# A minibinder for bacterial thymidylate kinase

Our target is a bacterial thymidylate kinase: MSGAFITFEGIEGSGKTTQAKLLKGYLESKGLEVVLTREPGGTELSERIRQLLADPSLPIRPEAELMLFMASRAQHVRELIRPALERGATVICDRFADSSAAYQGYGRGIDLELISALNEFATGGLKPDLTILLDLDPEEGLRRARRGRGDLDRIELEELEFHRRVREGYLEMARREPDRFVVIRADVDIDSVHRRVREAVERCLGM

Our starting binder is: RKSVLSSLAKILADLFQVFLKFYKKKGKKNKKEKVKEFVKEVFDIFANSGDSDDDDEKLFFFLLKSF

This is the structural model for those sequences.
Amino acid sequence: MSGAFITFEGIEGSGKTTQAKLLKGYLESKGLEVVLTREPGGTELSERIRQLLADPSLPIRPEAELMLFMASRAQHVRELIRPALERGATVICDRFADSSAAYQGYGRGIDLELISALNEFATGGLKPDLTILLDLDPEEGLRRARRGRGDLDRIELEELEFHRRVREGYLEMARREPDRFVVIRADVDIDSVHRRVREAVERCLGM
Amino acid sequence: RKSVLSSLAKILADLFQVFLKFYKKKGKKNKKEKVKEFVKEVFDIFANSGDSDDDDEKLFFFLLKSF
Repeated sequence: MSGAFITFEGIEGSGKTTQAKLLKGYLESKGLEVVLTREPGGTELSERIRQLLADPSLPIRPEAELMLFMASRAQHVRELIRPALERGATVICDRFADSSAAYQGYGRGIDLELISALNEFATGGLKPDLTILLDLDPEEGLRRARRGRGDLDRIELEELEFHRRVREGYLEMARREPDRFVVIRADVDIDSVHRRVREAVERCLGM
Repeated sequence: RKSVLSSLAKILADLFQVFLKFYKKKGKKNKKEKVKEFVKEVFDIFANSGDSDDDDEKLFFFLLKSF
């Protein structure tokens, strides 16, 4: 019996990593095998790609950036995710195909049909059984990443508007696929968010 | 192990075909050279990390020429 594929999505500072770790611990306490992974990353090739994408000294044009994300995803799905699901493990993935639509599509303006075609190749048609969207006001997200610094400069204001487009993109995707997405407000305490995450996952897994 | 860059080259070749099919459907014939630029940029970025060797570069250029 194939395992369940669960993804976390949301802007920076929404708590995806914390909640993914909490969910892993909970599911393991219930006797499930859990693979916790992330994108970009999860394989040797994909972790190298992550390092390149995270390097602020490397100017990468948007289409090349998109290719790097898609290459990371293609390897990740084939080498780690699909094999884990086939052996019955639950896979929890911090970001997946929806991130590319949200960031490169809604955020940067790359054609969503192109991104969809690239994702179809990269994922081999694999879709999450459940996508948990941790919804956070982009201004609060930026504040969390900056540790509460003062007024925003011009670059930070452009980042804020970019993340507003990303957030609205996520909400649009959730509205279009309400059976796959669960939207959880991330502006509350960690334990309250985790409780909502558990409820969504329990429903998905029939627990 | 040398398969890391080889794997990337194969994936990039497939991604290139997805781009070409998309732009053909949109009637944008002249995008082929721009897409080649993107593929080369990705390869150059990865190769400059110090992981490429001569055989990997030959495979990559062979795949680019077939486009």

Every structure and binding outcome we discuss is computed, not measured.

## L8A and D51K

We begin with binder L8, which rests against target L45, and binder D51, which forms a salt bridge with target R48. Computationally, the binder carrying L8A and D51K binds far less favorably than the starting design, our current lead. No reliable pose emerges. Alanine offers less hydrophobic surface, and lysine could repel the arginine, so either mutation may be responsible.

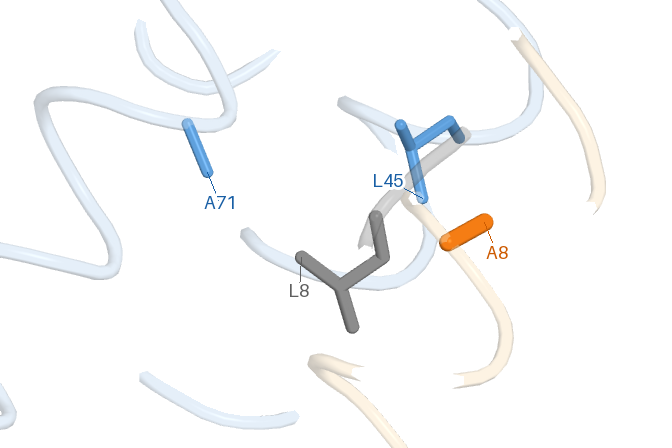
L8A near target L45 and A71, with the old side chain gray, the new one orange and target residues blue. Dashes in these pictures mark polar contacts in a single prediction; the text counts only contacts that most of the models share.

## L15Y, E37D and I45V

Binder L15 sits among target M67, M70, A71 and F121. On the second helix, E37 pairs with target R61, and I45 touches target L52 and I60. We apply L15Y, E37D and I45V, and the prediction is severe impairment, with no dependable placement. Perhaps tyrosine is too bulky and polar for that site, though the other mutations cloud the picture.

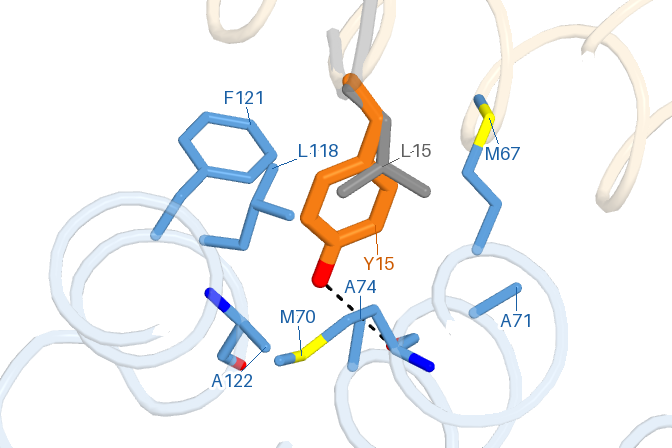
L15Y among target M67, M70, A71, A74, L118, F121 and A122.

## V4I, F19S and F46W

Binder V4 lies against target E44, L45 and R48; F19 against M67, L114 and L118; and F46 against L45, R48 and L52. Compared with the current lead, the binder carrying V4I, F19S and F46W shows essentially no change in predicted affinity, so we leave it behind.

I4 keeps its partners, W46 keeps R48 and L52, and S19 only grazes the target. Binder L15 picks up target L118, but the E37 salt bridge goes. Gains may be offsetting losses.

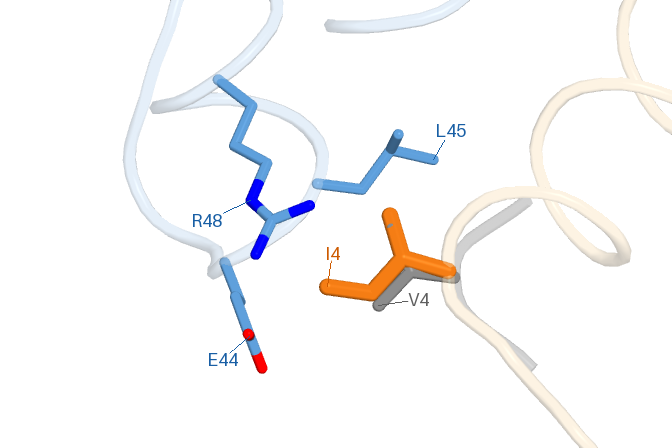
V4I beside target E44, L45 and R48.

## F22R and I45V

Now look at binder F22, lying across target D111, E113 and L114, and again at I45, against target L52 and I60. With F22R and I45V applied, predicted binding is sharply reduced, and the pose becomes uncertain. Arginine might seem to suit those acidic neighbors, but covering L114 may matter more. I45V also appears in both this step and an earlier failure, so it remains a suspect.

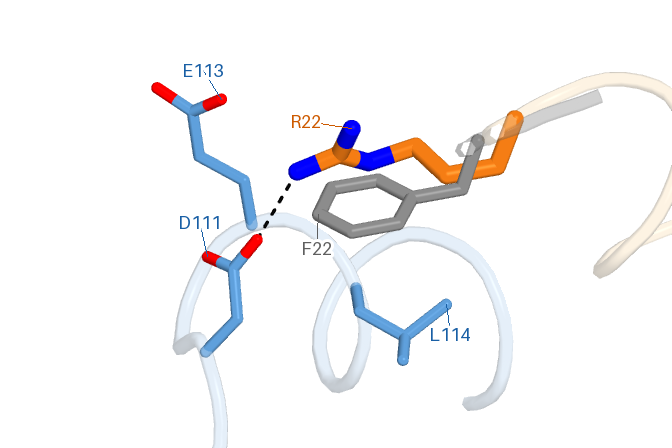
F22R beside target D111, E113 and L114.

## V4N, E41Y and F46Q

Binder E41 touches target A64 and holds R61 through a salt bridge and a backbone hydrogen bond. V4 and F46 both contact target L45 and R48. The V4N, E41Y and F46Q variant shows reduced predicted binding.

N4 hydrogen-bonds to target E44, but Y41 merely leans on R61, and Q46 loses steady contact. The new bond probably cannot repay the lost packing and charge pairing.

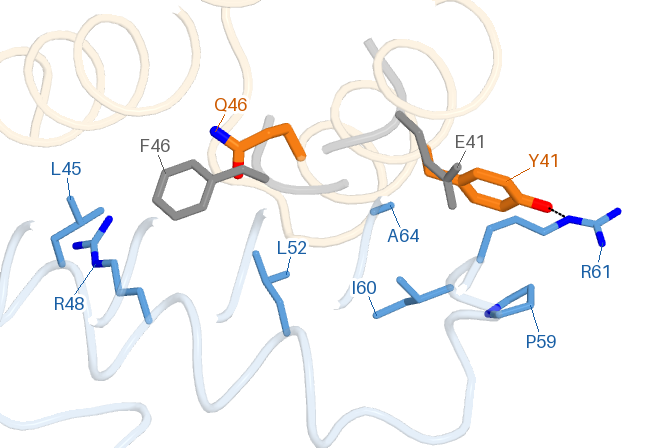
E41Y and F46Q with target L45, R48, L52, P59, I60, R61 and A64.

## I45A and G50V

Binder I45 touches target L52 and I60, while G50, in a loop, has no regular partner. Computationally, the binder carrying I45A and G50V binds more favorably than the current lead, and takes its place.

A45 keeps L52, and V50 reaches target R48, although D51 loses its salt bridge and E41 its backbone hydrogen bond. Valine's added packing may help, or removing isoleucine may ease an awkward fit.

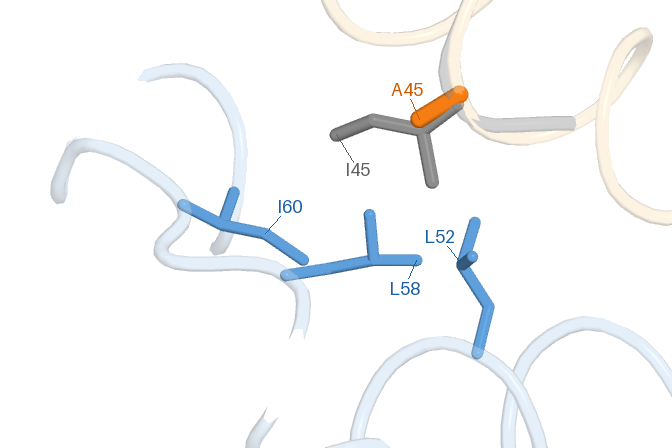
I45A near target L52, L58 and I60.

## F22L and E37K

We return to binder F22, over target D111, E113 and L114, and E37, paired with target R61. We make F22L and E37K, and what follows for predicted binding is a large impairment.

L22 no longer reaches D111, and K37 has no lasting contact. Binder K26 gains a salt bridge to D111, but V39 leaves target M67 and E41 leaves A64. Both the smaller side chain and a positive charge near R61 are plausible costs.

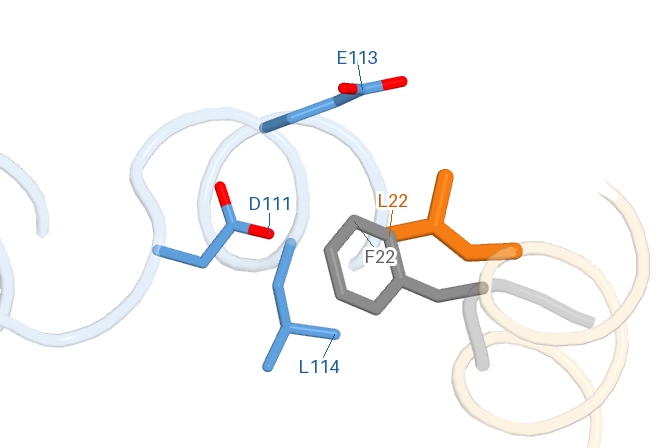
F22L beside target D111, E113 and L114.

## D14S, V18E and V35L

Binder D14 touches target F121, V18 nestles among A117, L118 and F121, and V35 just brushes M67. Against the current lead, the binder carrying D14S, V18E and V35L shows a large loss of predicted affinity.

S14 and E18 touch only F121, L35 finds no partner, and binder F38 and V42 lose target M67. The likeliest problem is putting a charge into the hydrophobic site around position 18.

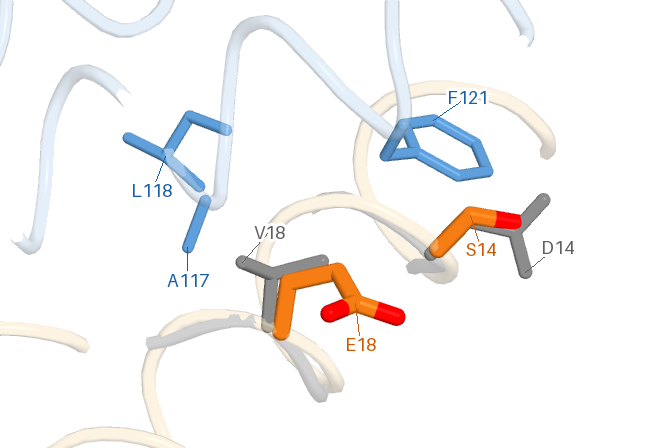
V18E and D14S near target A117, L118 and F121.

## L12A, F22W and V39T

Binder L12 makes no consistent target contact, F22 covers target D111, E113 and L114, and V39 touches M67. With L12A, F22W and V39T applied, binding is expected to fall steeply.

W22 hydrogen-bonds to D111 and keeps L114, while A12 and T39 stay off the target. Despite some new contacts elsewhere, binder F19 loses target L118, F38 loses R61 and E41 loses A64. Tryptophan may shift the helices, or the other mutations may weaken hydrophobic packing, including the binder's own.

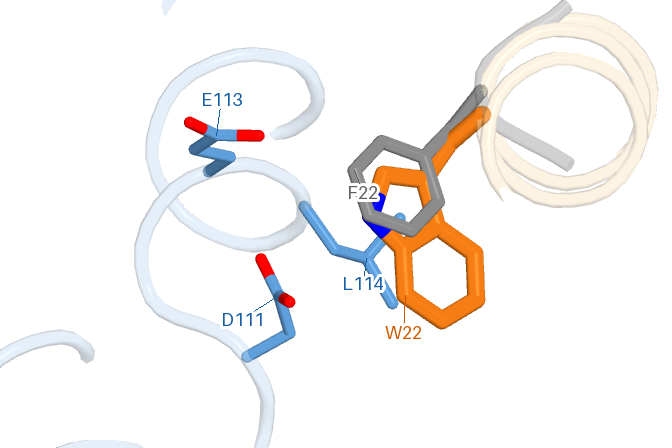
F22W beside target D111, E113 and L114.

## S7Q, D14G and S49H

Binder S7 and S49 only skim target L45 and L52, respectively, and D14 rests on target F121. The S7Q, D14G and S49H variant shows improved predicted binding and becomes the current lead.

Q7 and binder I11 now reach target Q75. H49 lies against target Q51 and L52, hydrogen-bonding to Q51, while G14 hardly meets F121. Binder F19 adds target E63, and E41 recovers its backbone bond to R61. The longer polar side chains probably help by extending the interface's edge.

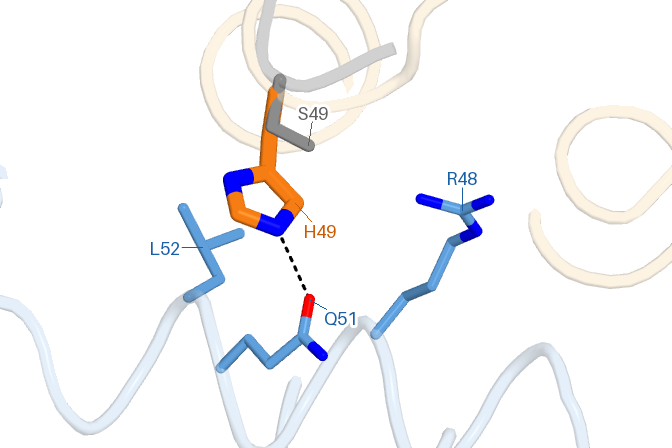
S49H near target R48, Q51 and L52.

## L8F, E41S and A45N

In this lead, binder L8 only grazes target L45 and A71. E41 grips target R61 and touches I60 and A64, and A45 meets L52. Computationally, the binder carrying L8F, E41S and A45N binds less favorably than the current lead.

F8 packs against target L45, I49, L68 and A71. But S41 disengages, N45 scarcely reaches L52, and binder E37 loses its salt bridge. Releasing R61 may outweigh whatever phenylalanine adds.

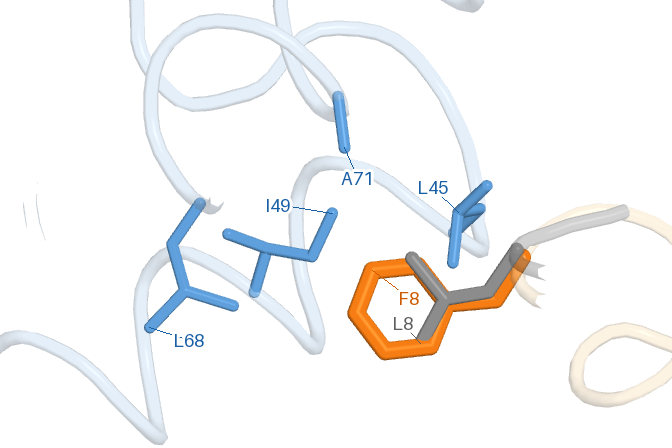
L8F among target L45, I49, L68 and A71.

## V18R, E41M and A45T

Recall that binder V18 sits among target A117, L118 and F121, E41 holds R61, and A45 touches L52. The mutations are V18R, E41M and A45T, and the computed result is severe impairment, without a credible pose. As with V18E, a charge lands on a hydrophobic site, and methionine cannot form the salt bridge. Either could explain it.

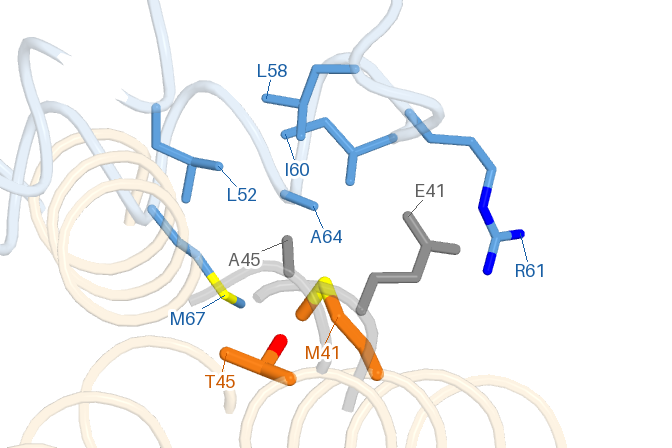
E41M and A45T, laid onto the earlier design's pose, with target L52, L58, I60, R61, A64 and M67.

## V4L, E37S and A45L

Binder V4 touches target E44 and L45, E37 pairs with target R61, and A45 meets target L52. Relative to the current lead, the binder carrying V4L, E37S and A45L shows a gain in predicted affinity, and we carry all three forward.

L4 keeps its partners. S37 hydrogen-bonds to R61, including through backbone, and binder K34 no longer sits near that like charge. Binder L45 reaches target L58 and I60, and Q7 hydrogen-bonds to Q75. Leucine may fit this loop better than the β-branched isoleucine, valine or threonine, but no step isolates it.

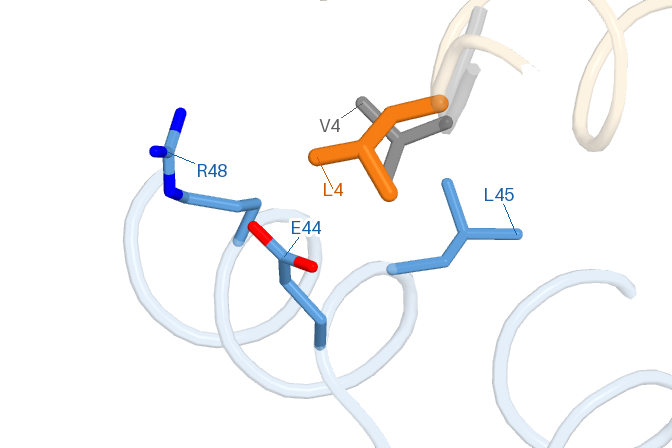
V4L beside target E44, L45 and R48.

## Q17N, D53T and F60V

None of binder Q17, D53 or F60 steadily touches the target. With Q17N, D53T and F60V applied, binding is presumably maintained, and we keep the current lead. The replacements also stay clear of the target, which probably explains the tie, although binder V50 picks up target R48.

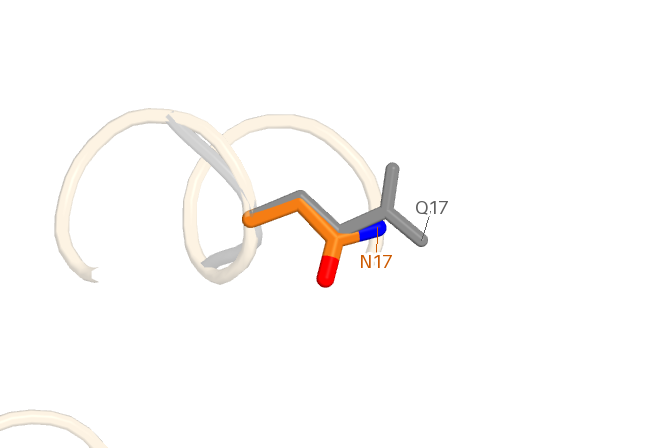
Q17N, with no target residue close enough to draw.

## L5V, Q17N and F19A

Binder L5 and Q17 lack stable target contacts, whereas F19 spans target E63, M67, L114 and L118. The L5V, Q17N and F19A variant shows reduced predicted binding.

V5 and N17 remain uninvolved, and A19 barely reaches the surface. Binder L15 gains target L118, but V39 and V42 lose M67. Removing the ring is the likely cost.

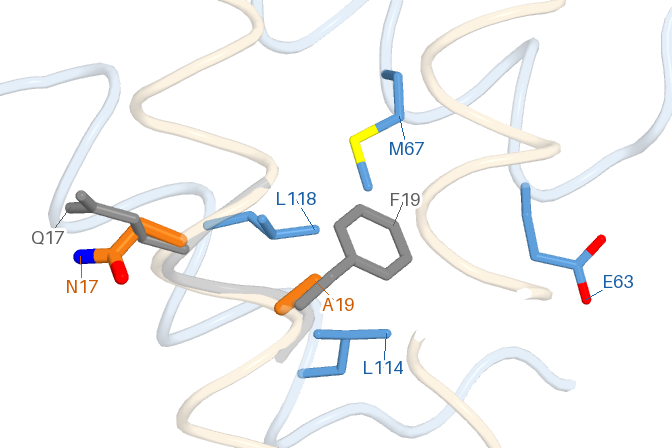
F19A and Q17N, with target E63, M67, L114 and L118.

## F19A and Y23F

Binder F19 again starts on target E63, M67, L114 and L118, while Y23 has no steady partner. Computationally, the binder carrying F19A and Y23F binds less favorably than the current lead.

F23 reaches L114 and binder L15 reaches L118, yet A19 makes little contact, and binder F38 and V39 lose M67. This points again to the ring, though F19S was tolerated earlier alongside V4I and F46W, so its value may depend on context.

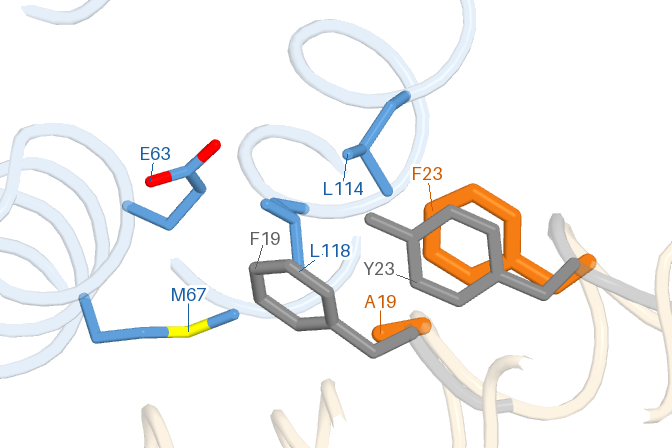
F19A and Y23F, with target E63, M67, L114 and L118.

## What this target wants

Our best design carries V4L, S7Q, D14G, E37S, I45L, S49H and G50V. It is predicted to bind far better than the start, with a confidently modelled interface: RKSLLSQLAKILAGLFQVFLKFYKKKGKKNKKEKVKSFVKEVFDLFANHVDSDDDDEKLFFFLLKSF

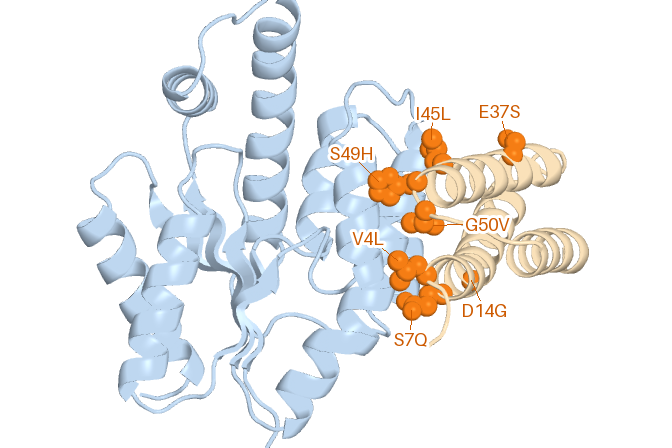
The final complex, with the target pale blue, the binder pale orange and side chains that differ from the start as orange spheres.

Because the mutations came in groups, treat each preference as an inference. The predictions favor a hydrophobic center: binder I11, L15, V18, F19, F38, V39 and V42 over the surface formed by target M67, L68, A71, L118 and F121. They favor phenylalanine at binder position 22, over target L114, with K26 pairing with target E113. Binder L4 and F46 cover target L45, while leucine at binder position 45 meets target L58 and I60.

At the edges, the predictions favor polar partners: binder E41 and S37 for target R61, Q7 for Q75, and H49 for Q51. They argue against charge at binder position 18, lysine at 37, alanine at 19, and replacing F22 or E41, even when the variant gains contacts elsewhere.